# Mutating a nanobody against an Acidithiobacillus THIF-type protein

The target is a THIF-type NAD/FAD binding fold domain-containing protein: MIMFHCKLPMNNRIKVAIVGAGGNGAQMAAGIAQISVAMQARGGLPLHVTIYDDDRVSTANVGRQLFSPADVGRYKSDVIAERTNWFYSMDWVSEPVRINQKEGRYSYTDFFRSDIVISAVDTAKSRLDIEQSFTDDRYKSLPTYILDVGNRTRTGQVVLGAIFRNKYQLPTLSLLYPEITDDDFQEQDQGPSCSLAEALQKQDLFVNRDVTTSALHILWDMISKRSIEYHGAFINLETMRRTPLKIDRATWLRMNPDIEQYLTED

The starting nanobody is: QGQLVESGGGLVQPGGSLRLSCADAGDDLSGYVNAWYRQAPGKERELVARIYRKGRTRYADFVKGRFTISRDNAKSTLYLQMNSLKPEDTAMYYCARREVLSYEYDYWGQGTRVTVSA

The two are predicted to dock like this:
């Protein structure tokens, strides 16, 4: 069992980007707020958090995602940031934009300075756009961590990747599972849902909670202990199993035999 | 749920060829990640070849161009063309299927035996 040492700012606020404010993103935001409170209680600095999502709340989101009927029509990022700021007296920032290398580059310049990116997106393009923002990281002296949370109807996964100087200290979901880089890959149907009942045909009611709880444990260890044994988890509600992703090169090679060229040297 | 049934194994001389088949009575194979594994007596099961949902393939290093994995979605059948067979290829061969992003393969066949000897 190998411990991974997480390098993060010591004298400055840790910058956290939450990309996607849907089911997983909203759950992650609640937990990240609790982490920020816990860090301050221990004499640390609050997290610097920015939420990126250009989607608006729909009626189908109410009940399954953390939104109310009063939120319908508003940007998801605005709702989550304002709610968190009100409840916890925080300074979270909302950026109602979609992360894209070709568009909006100036409007989200702070994104490229993130220490930890919570990737709560569900398409290949969105994941690649996030990763490509950090693969040429000549402007940073510390790794960028990408905590990928995603799910299908009754399964989900968490993978913490780490990118430093064009190499991966920890592989991302995309490196471990090459199939998710296919153009048409989508964890869920891309079409809008018109109702809660219709949305539940596409996703189980509580899968987001299982995925995000696992992610928050890893995130808390990263921030509080600067050390982790596991960098992910796989959840299967059909079997009620949670399988840890160990920090282990042999495991990574079994998952993707071509992965070695992208990893840092031993 | 679907059942995977392997066929095509047998006894063959070194240098010979076999074509293994794996039929799935369930869903269209194109949405899954499929693989062939093998297990020799006293050894652990090991990956032979993998085919991803869009048809990209990956082979274990010991294959060295001798084997080809393919998939016929119309027949719901996975294939392994095995050429230039060697005695060390003697094993039970299993087909397997996993969903995209699954950590484990959910379905396995019963296996078909391949024996390579003079």
């Amino acid at each position: 069992m190998i411990m991974f040492h997480c390098k993060l700012p010591m004298n400055n606020r840790i910058k956290v980007a939450i990309v996607g404010a849907g089911g997983n993103g909203a759950q992650m935001a609640a937990g990240i707020a609790q982490i920020s409170v816990a860090m301050q209680a221990r004499g640390g600095l609050p997290l610097h958090v920015t939420i990126y999502d250009d989607d608006r709340v729909s009626t189908a989101n109410v009940g399954r995602q953390l939104f109310s009927p009063a939120d319908v029509g508003r940007y998801k990022s605005d709702v989550i940031a304002e709610r968190t700021n009100w409840f916890y007296s925080m300074d979270w920032v909302s950026e109602p934009v979609r992360i894209n290398q070709k568009e909006g580059r100036y409007s989200y310049t702070d994104f490229f300075r993130s220490d930890i990116v919570i990737s709560a997106v569900d398409t290949a393009k969105s994941r690649l756009d996030i990763e490509q923002s950090f693969t040429d990281d000549r402007y940073k002296s510390l790794p960028t961590y990408i905590l990928d949370v995603g799910n299908r109807t009754r399964t989900g996964q968490v993978v913490l990747g780490a990118i430093f100087r064009n190499k991966y200290q920890l592989p991302t979901l995309s490196l471990l599972y090459p199939e998710i880089t296919d153009d048409d890959f989508q964890e869920q149907d891309q079409g809008p849902s018109c109702s809660l009942a219709e949305a539940l045909q596409k996703q189980d009611l509580f899968v987001n909670r299982d995925v995000t709880t696992s992610a928050l444990h890893i995130l808390w260890d990263m921030i509080s202990k600067r050390s982790i044994e596991y960098h992910g988890a796989f959840i299967n509600l059909e079997t009620m199993r949670r399988t840890p992703l160990k920090i282990d090169r042999a495991t990574w090679l079994r998952m993707n035999p071509d992965i070695e060229q992208y990893l840092t040297e031993d | 749920q679907g059942q995977l049934v392997e066929s095509g194994g047998g006894l063959v001389q070194p240098g010979g060829s076999l074509r293994l088949s794996c039929a799935d009575a369930g869903d269209d194979l194109s949405g899954y990640v499929n693989a062939w594994y093998r297990q020799a007596p006293g050894k652990e099961r090991e990956l032979v070849a993998r085919i991803y949902r869009k048809g990209r393939t990956r082979y274990a290093d010991f294959v060295k161009g001798r084997f080809t994995i393919s998939r016929d979605n119309a027949k719901s059948t996975l294939y392994l063309q095995m050429n230039s067979l060697k005695p060390e290829d003697t094993a039970m061969y299993y087909c397997a299927r996993r969903e995209v992003l699954s950590y484990e393969y959910d379905y396995w066949g019963q296996g078909t035996r391949v024996t390579v000897s003079a």

The target site combines an acidic stretch (E179, D182, D183, D184) with nonpolar and aromatic side chains (L173, Y177, I180, F185, F234) and the basic R152 and R241. The nanobody meets it mainly through its CDR2 and CDR3 loops.

Numbering is sequential along each chain: below, positions up to 118 are the nanobody's and higher ones the target's. All structures and binding outcomes are computed predictions, not assay results. Each step mutates the parent sequence, the best design so far.

## R53M and K54D

In CDR2, R53 forms salt bridges with D182 and D184, while K54 touches D182 and pairs with D184. Is the variant a better, worse or equivalent binder?

Far worse, by prediction, with no reliable placement on the target. Removing positive charges and adding a negative one probably turns attraction into repulsion.

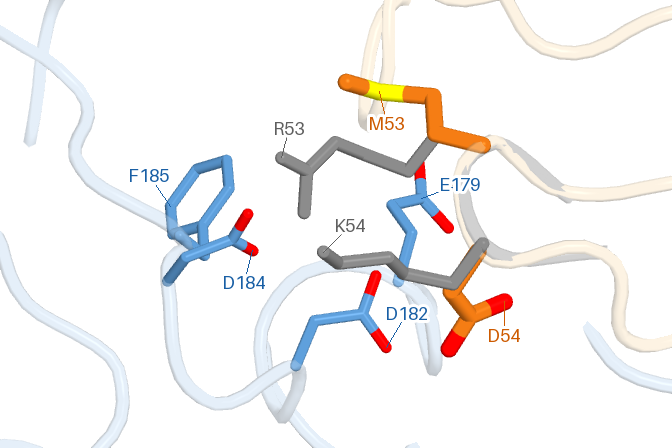
R53M and K54D overlaid on the parent's pose near D182 and D184, with old side chains gray, new ones orange and target residues blue. These views use one predicted model apiece and draw its polar contacts as dashes; the text goes by what most predictions agree on, which may be fewer bonds.

## Y52I and R56L

CDR2's Y52 rests against P178 and E179. R56 hydrogen-bonds to the P178 backbone and pairs with D182. With only these differences, does binding stay the same?

No, predicted binding falls sharply, and the pose is uncertain. Leucine cannot supply arginine's polar bonds, though losing the tyrosine ring may also matter.

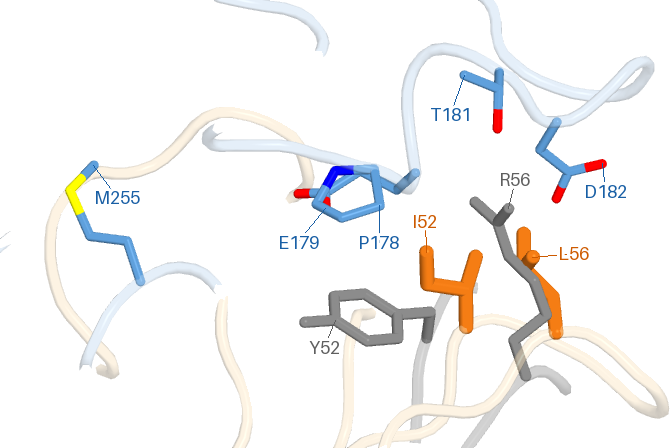
Y52I and R56L beside P178, E179 and D182.

## R98Y and E99D

In CDR3, R98 lies against Y177 and pairs with E179, while E99 pairs with R152. How do these mutations affect the binder?

It probably underperforms the parent sequence by a wide margin, and no dependable pose emerges. Tyrosine lacks the charge that suits E179, and the shorter aspartate may struggle to reach R152.

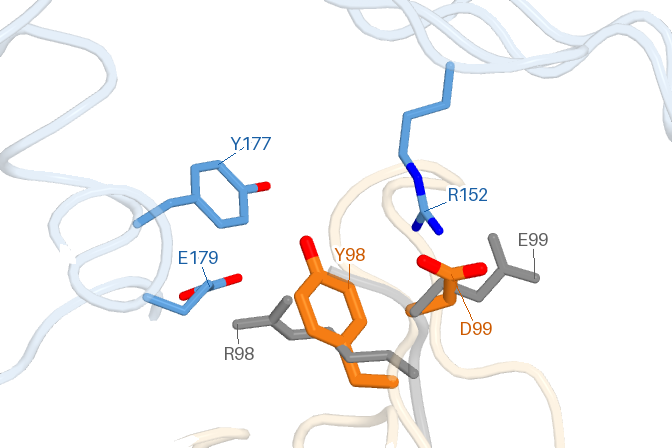
R98Y and E99D overlaid on the parent's pose near R152, Y177 and E179.

## R98M and V100E

R98 pairs with E179. Nearby, V100 touches E179 and F185, and its backbone bonds to R152. Would you keep this variant or drop it?

Drop it; predicted binding suffers badly, leaving the contacts unclear. Losing a cation and adding an acid beside E179 plausibly creates repulsion.

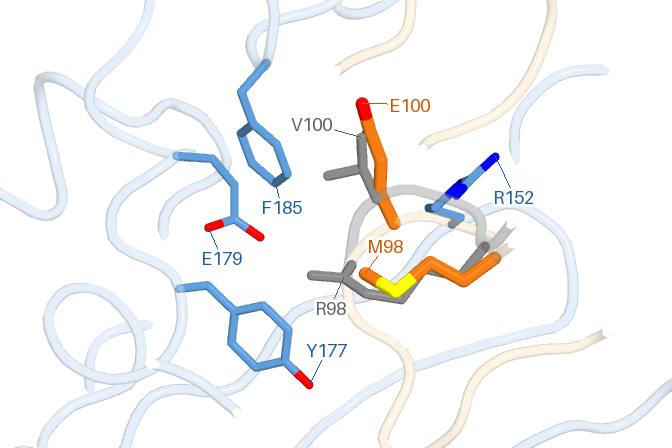
R98M and V100E near Y177, E179 and F185.

## S102A and Y103F

In CDR3, the S102 backbone bonds to Y177, and Y103 contacts F234, T243 and M255. Is this variant a poorer binder?

Yes, it is predicted to be poorer. A102 keeps the backbone bond and touches F234. F103 shifts toward V159, Y177 and L245, while R53 loses D184. Removing the hydroxyls may reseat CDR3 at CDR2's expense.

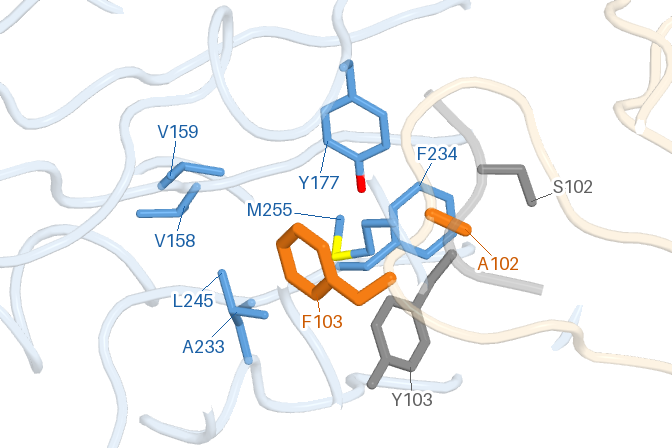
S102A and Y103F among V159, Y177, F234 and L245.

## R53G and S102F

R53 pairs with D182 and D184, and the small S102 bonds to Y177 through its backbone. Which binds more strongly, variant or parent?

The parent sequence, by a large computed margin; the variant's position is unresolved. Glycine gives up the salt bridges, and phenylalanine may be too bulky beside Y177.

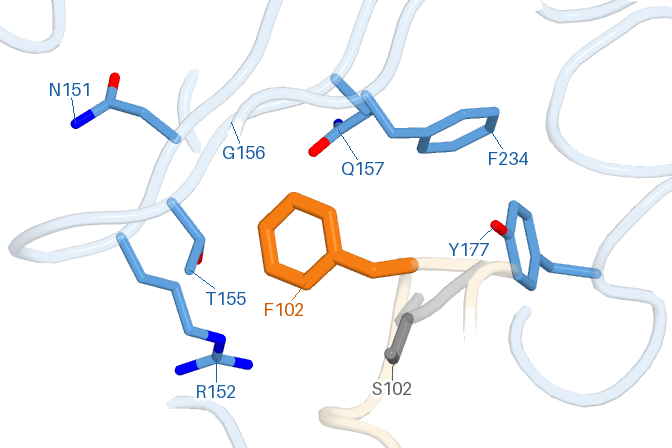
S102F near Q157, Y177 and F234.

## E99Y and V100Y

E99 pairs with R152, which also bonds to the backbone of V100. Is the variant better, worse or equivalent?

It is modelled as a worse binder. Y100 retains valine's contacts with E179 and F185, but Y99 finds no lasting partner and L101 loses L173. Letting go of R152 may contribute, as may bulky rings displacing the loop.

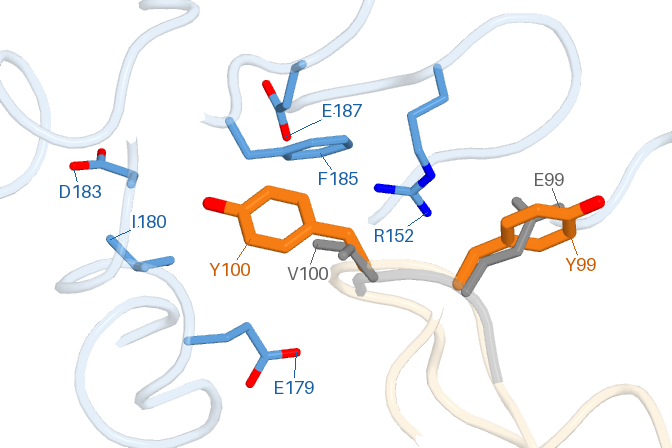
E99Y and V100Y near R152, E179 and F185.

## Y52W and L101W

Y52 lies against P178 and E179, while CDR3's L101 nestles among L173, Y177, I180, F185 and E187. Is binding unchanged with tryptophan at both positions?

No, it is expected to drop steeply, and no trustworthy pose appears. The space around L101 may be too tight for tryptophan, although Y52W could share the blame.

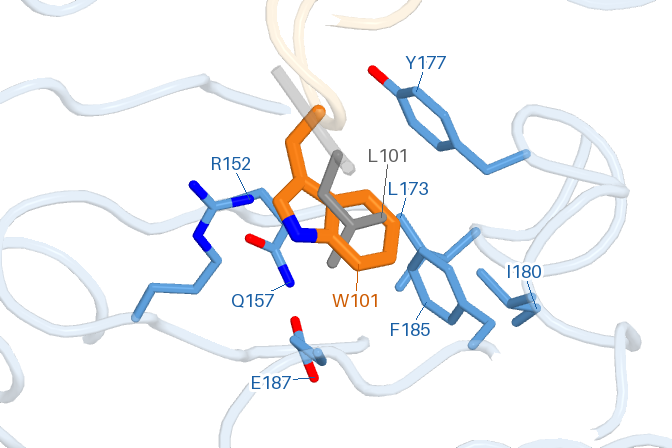
L101W among L173, Y177, I180 and F185.

## K54H and E104T

K54 pairs with D184, and CDR3's E104 with R241. How does the variant compare with the parent sequence?

It probably underperforms. H54 touches D182 and hydrogen-bonds to D183, but T104 has no stable contact, and R50 loses its bond to M255. The new interactions apparently fail to repay the lost salt bridges.

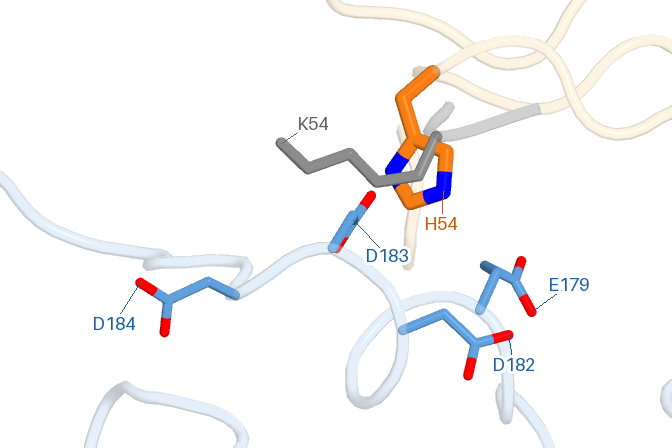
K54H beside D182, D183 and D184.

## Y52L and S102A

Y52 contacts P178 and E179, and S102 holds Y177 through its backbone. Would you keep or drop this pair?

Keep it; predicted binding improves, and this becomes the parent sequence. L52 retains those contacts and adds D183, while A102 preserves the backbone bond. R53 and K54 gain backbone hydrogen bonds with D183, which may outweigh losses at D182, D184 and M255. Neither mutation can be credited alone.

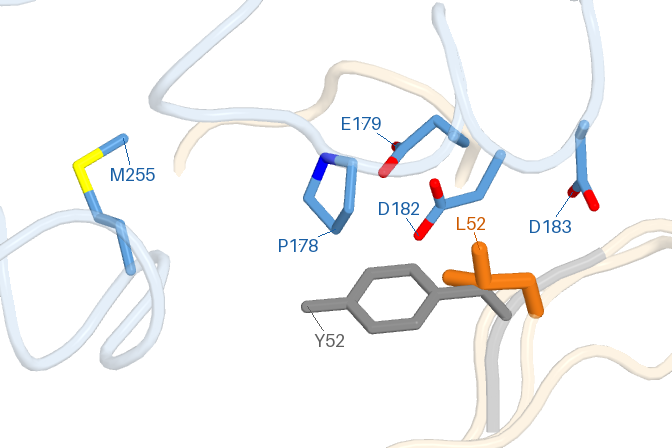
Y52L beside P178, E179 and D183.

## R98A and L101I

R98 contacts Y177 and pairs with E179, while L101 sits among Y177, I180 and F185. Is the variant a poorer binder?

Yes, far poorer in the prediction, with no clear pose. Alanine cannot form the salt bridge, and isoleucine, branching nearer the backbone, may fit leucine's space badly.

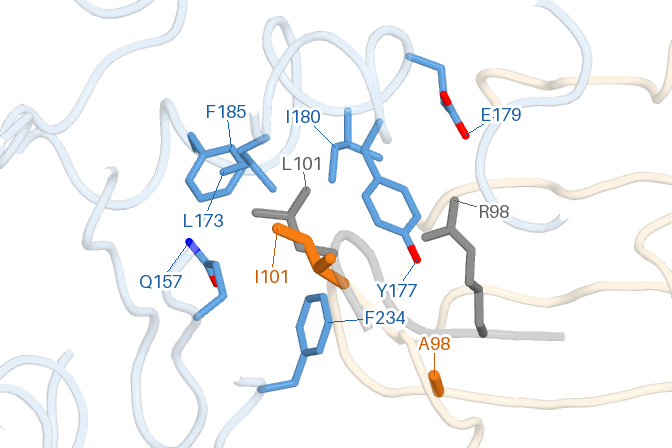
R98A and L101I near Y177, E179, I180 and F185.

## V33K and Y103L

CDR1's V33 only grazes E179, whereas Y103 lies against F234, T243, L245 and M255. Which ranks higher, variant or parent?

The parent sequence is predicted to bind much more strongly. The variant cannot be placed reliably, so contacts offer no explanation. Leucine may cover the F234 surface less well than a ring, or lysine may crowd the interface.

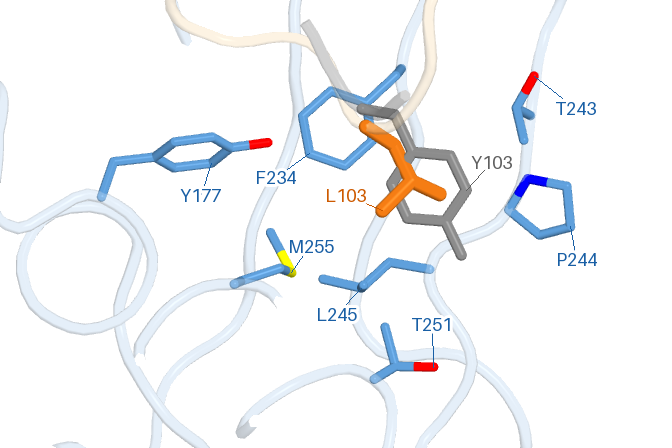
Y103L near F234, T243, L245 and M255.

## K54R and V100P

K54 now touches and hydrogen-bonds to D183, and V100 contacts E179 and F185. Is the variant better, worse or equivalent?

It is a better binder by prediction, and both mutations join the parent sequence. R54 keeps the D183 interactions, and P100 touches just F185. The contacts do not explain the gain, though proline might stiffen CDR3 in a useful shape.

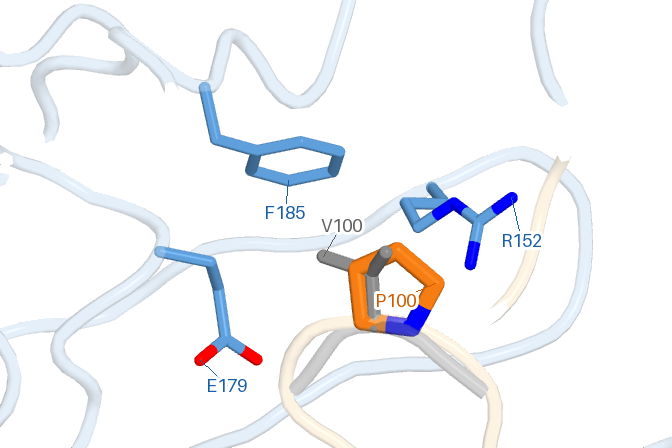
V100P near R152, E179 and F185.

## L52Y and R58I

L52 touches P178, E179, D182 and D183. Also in CDR2, R58 rests on P257 and pairs with D258. Does binding stay the same after these mutations?

No, predicted binding increases, and both carry forward. The restored Y52 contacts P178 and E179, while I58 gives up D258 and shares P257 with framework L47. R50 regains M255, and R53 trades its backbone bond to D183 for a salt bridge. Nonpolar packing around P257 may help, but the mutations' effects are not separated.

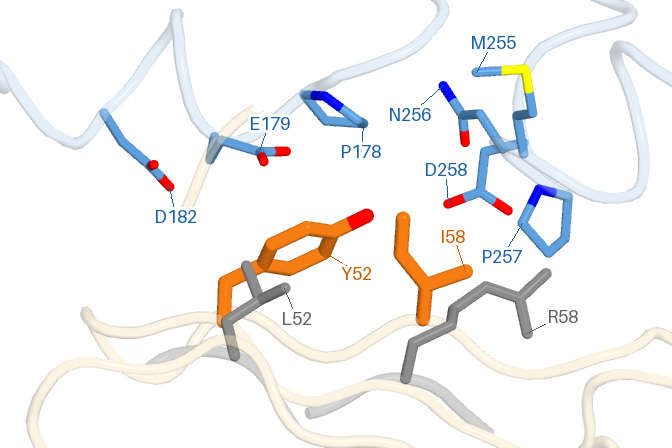
L52Y and R58I near P178, E179, P257 and D258.

## Y52D and R54K

Y52 lies against P178 and E179, and R54 forms a salt bridge with D183. How do these mutations affect the binder?

It probably falls far below the parent sequence. D52 makes no persistent contact, R53 and K54 turn toward D182 and D184, and R56 loses its bonds to P178 and T181. Since earlier parents tolerate K54, an acid beside E179 is the likelier cause.

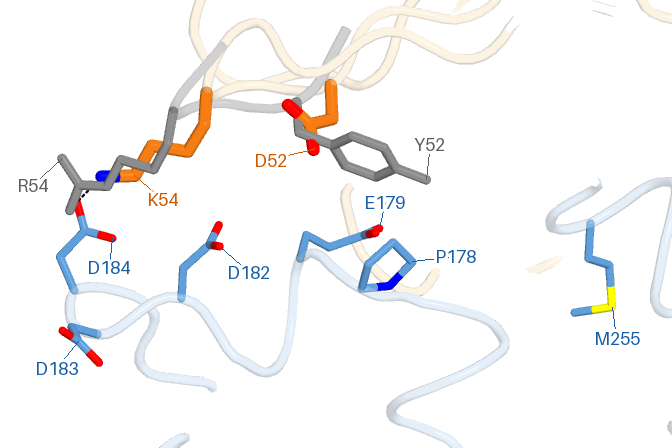
Y52D and R54K near P178, E179, D182 and D184.

## R53S and R54G

Both arginines pair with D183. Would you keep this variant or drop it?

Drop it; predicted binding suffers. S53 merely brushes E179 and F185, and G54 scarcely reaches D182 and D184. Small neutral residues presumably forfeit the attraction to this acidic loop.

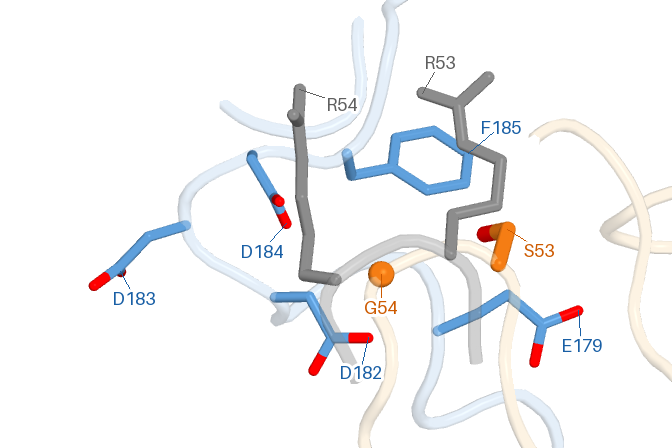
R53S and R54G near D182, D183, D184 and F185.

## What the target wants from a binder

The best design comes from the L52Y and R58I step. It differs from the start by K54R, R58I, V100P and S102A, and is predicted to bind far better, with a confidently modelled interface: QGQLVESGGGLVQPGGSLRLSCADAGDDLSGYVNAWYRQAPGKERELVARIYRRGRTIYADFVKGRFTISRDNAKSTLYLQMNSLKPEDTAMYYCARREPLAYEYDYWGQGTRVTVSA

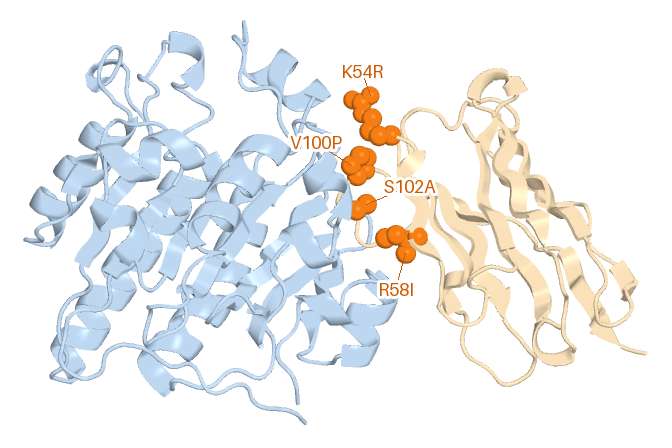
The final complex, with the target pale blue, the nanobody pale orange and side chains that differ from the start as orange spheres.

Because mutations come in pairs, preferences at single positions remain inferences. In CDR2, the predictions favor arginines at 53 and 54 facing D183, and R56 hydrogen-bonding to P178 and T181. Tyrosine or leucine at 52 suits P178, and nonpolar I58 suits P257.

In CDR3, they favor the charge pairs of R98 with E179 and E104 with R241. Between them, proline at 100 meets F185, leucine at 101 fills the largely hydrophobic space by Y177 and I180, a small residue at 102 bonds to Y177 through its backbone, and tyrosine at 103 covers F234.

The predictions argue against placing acids near the acidic stretch, removing the positive charges that face it, and putting large rings at positions 100 to 102.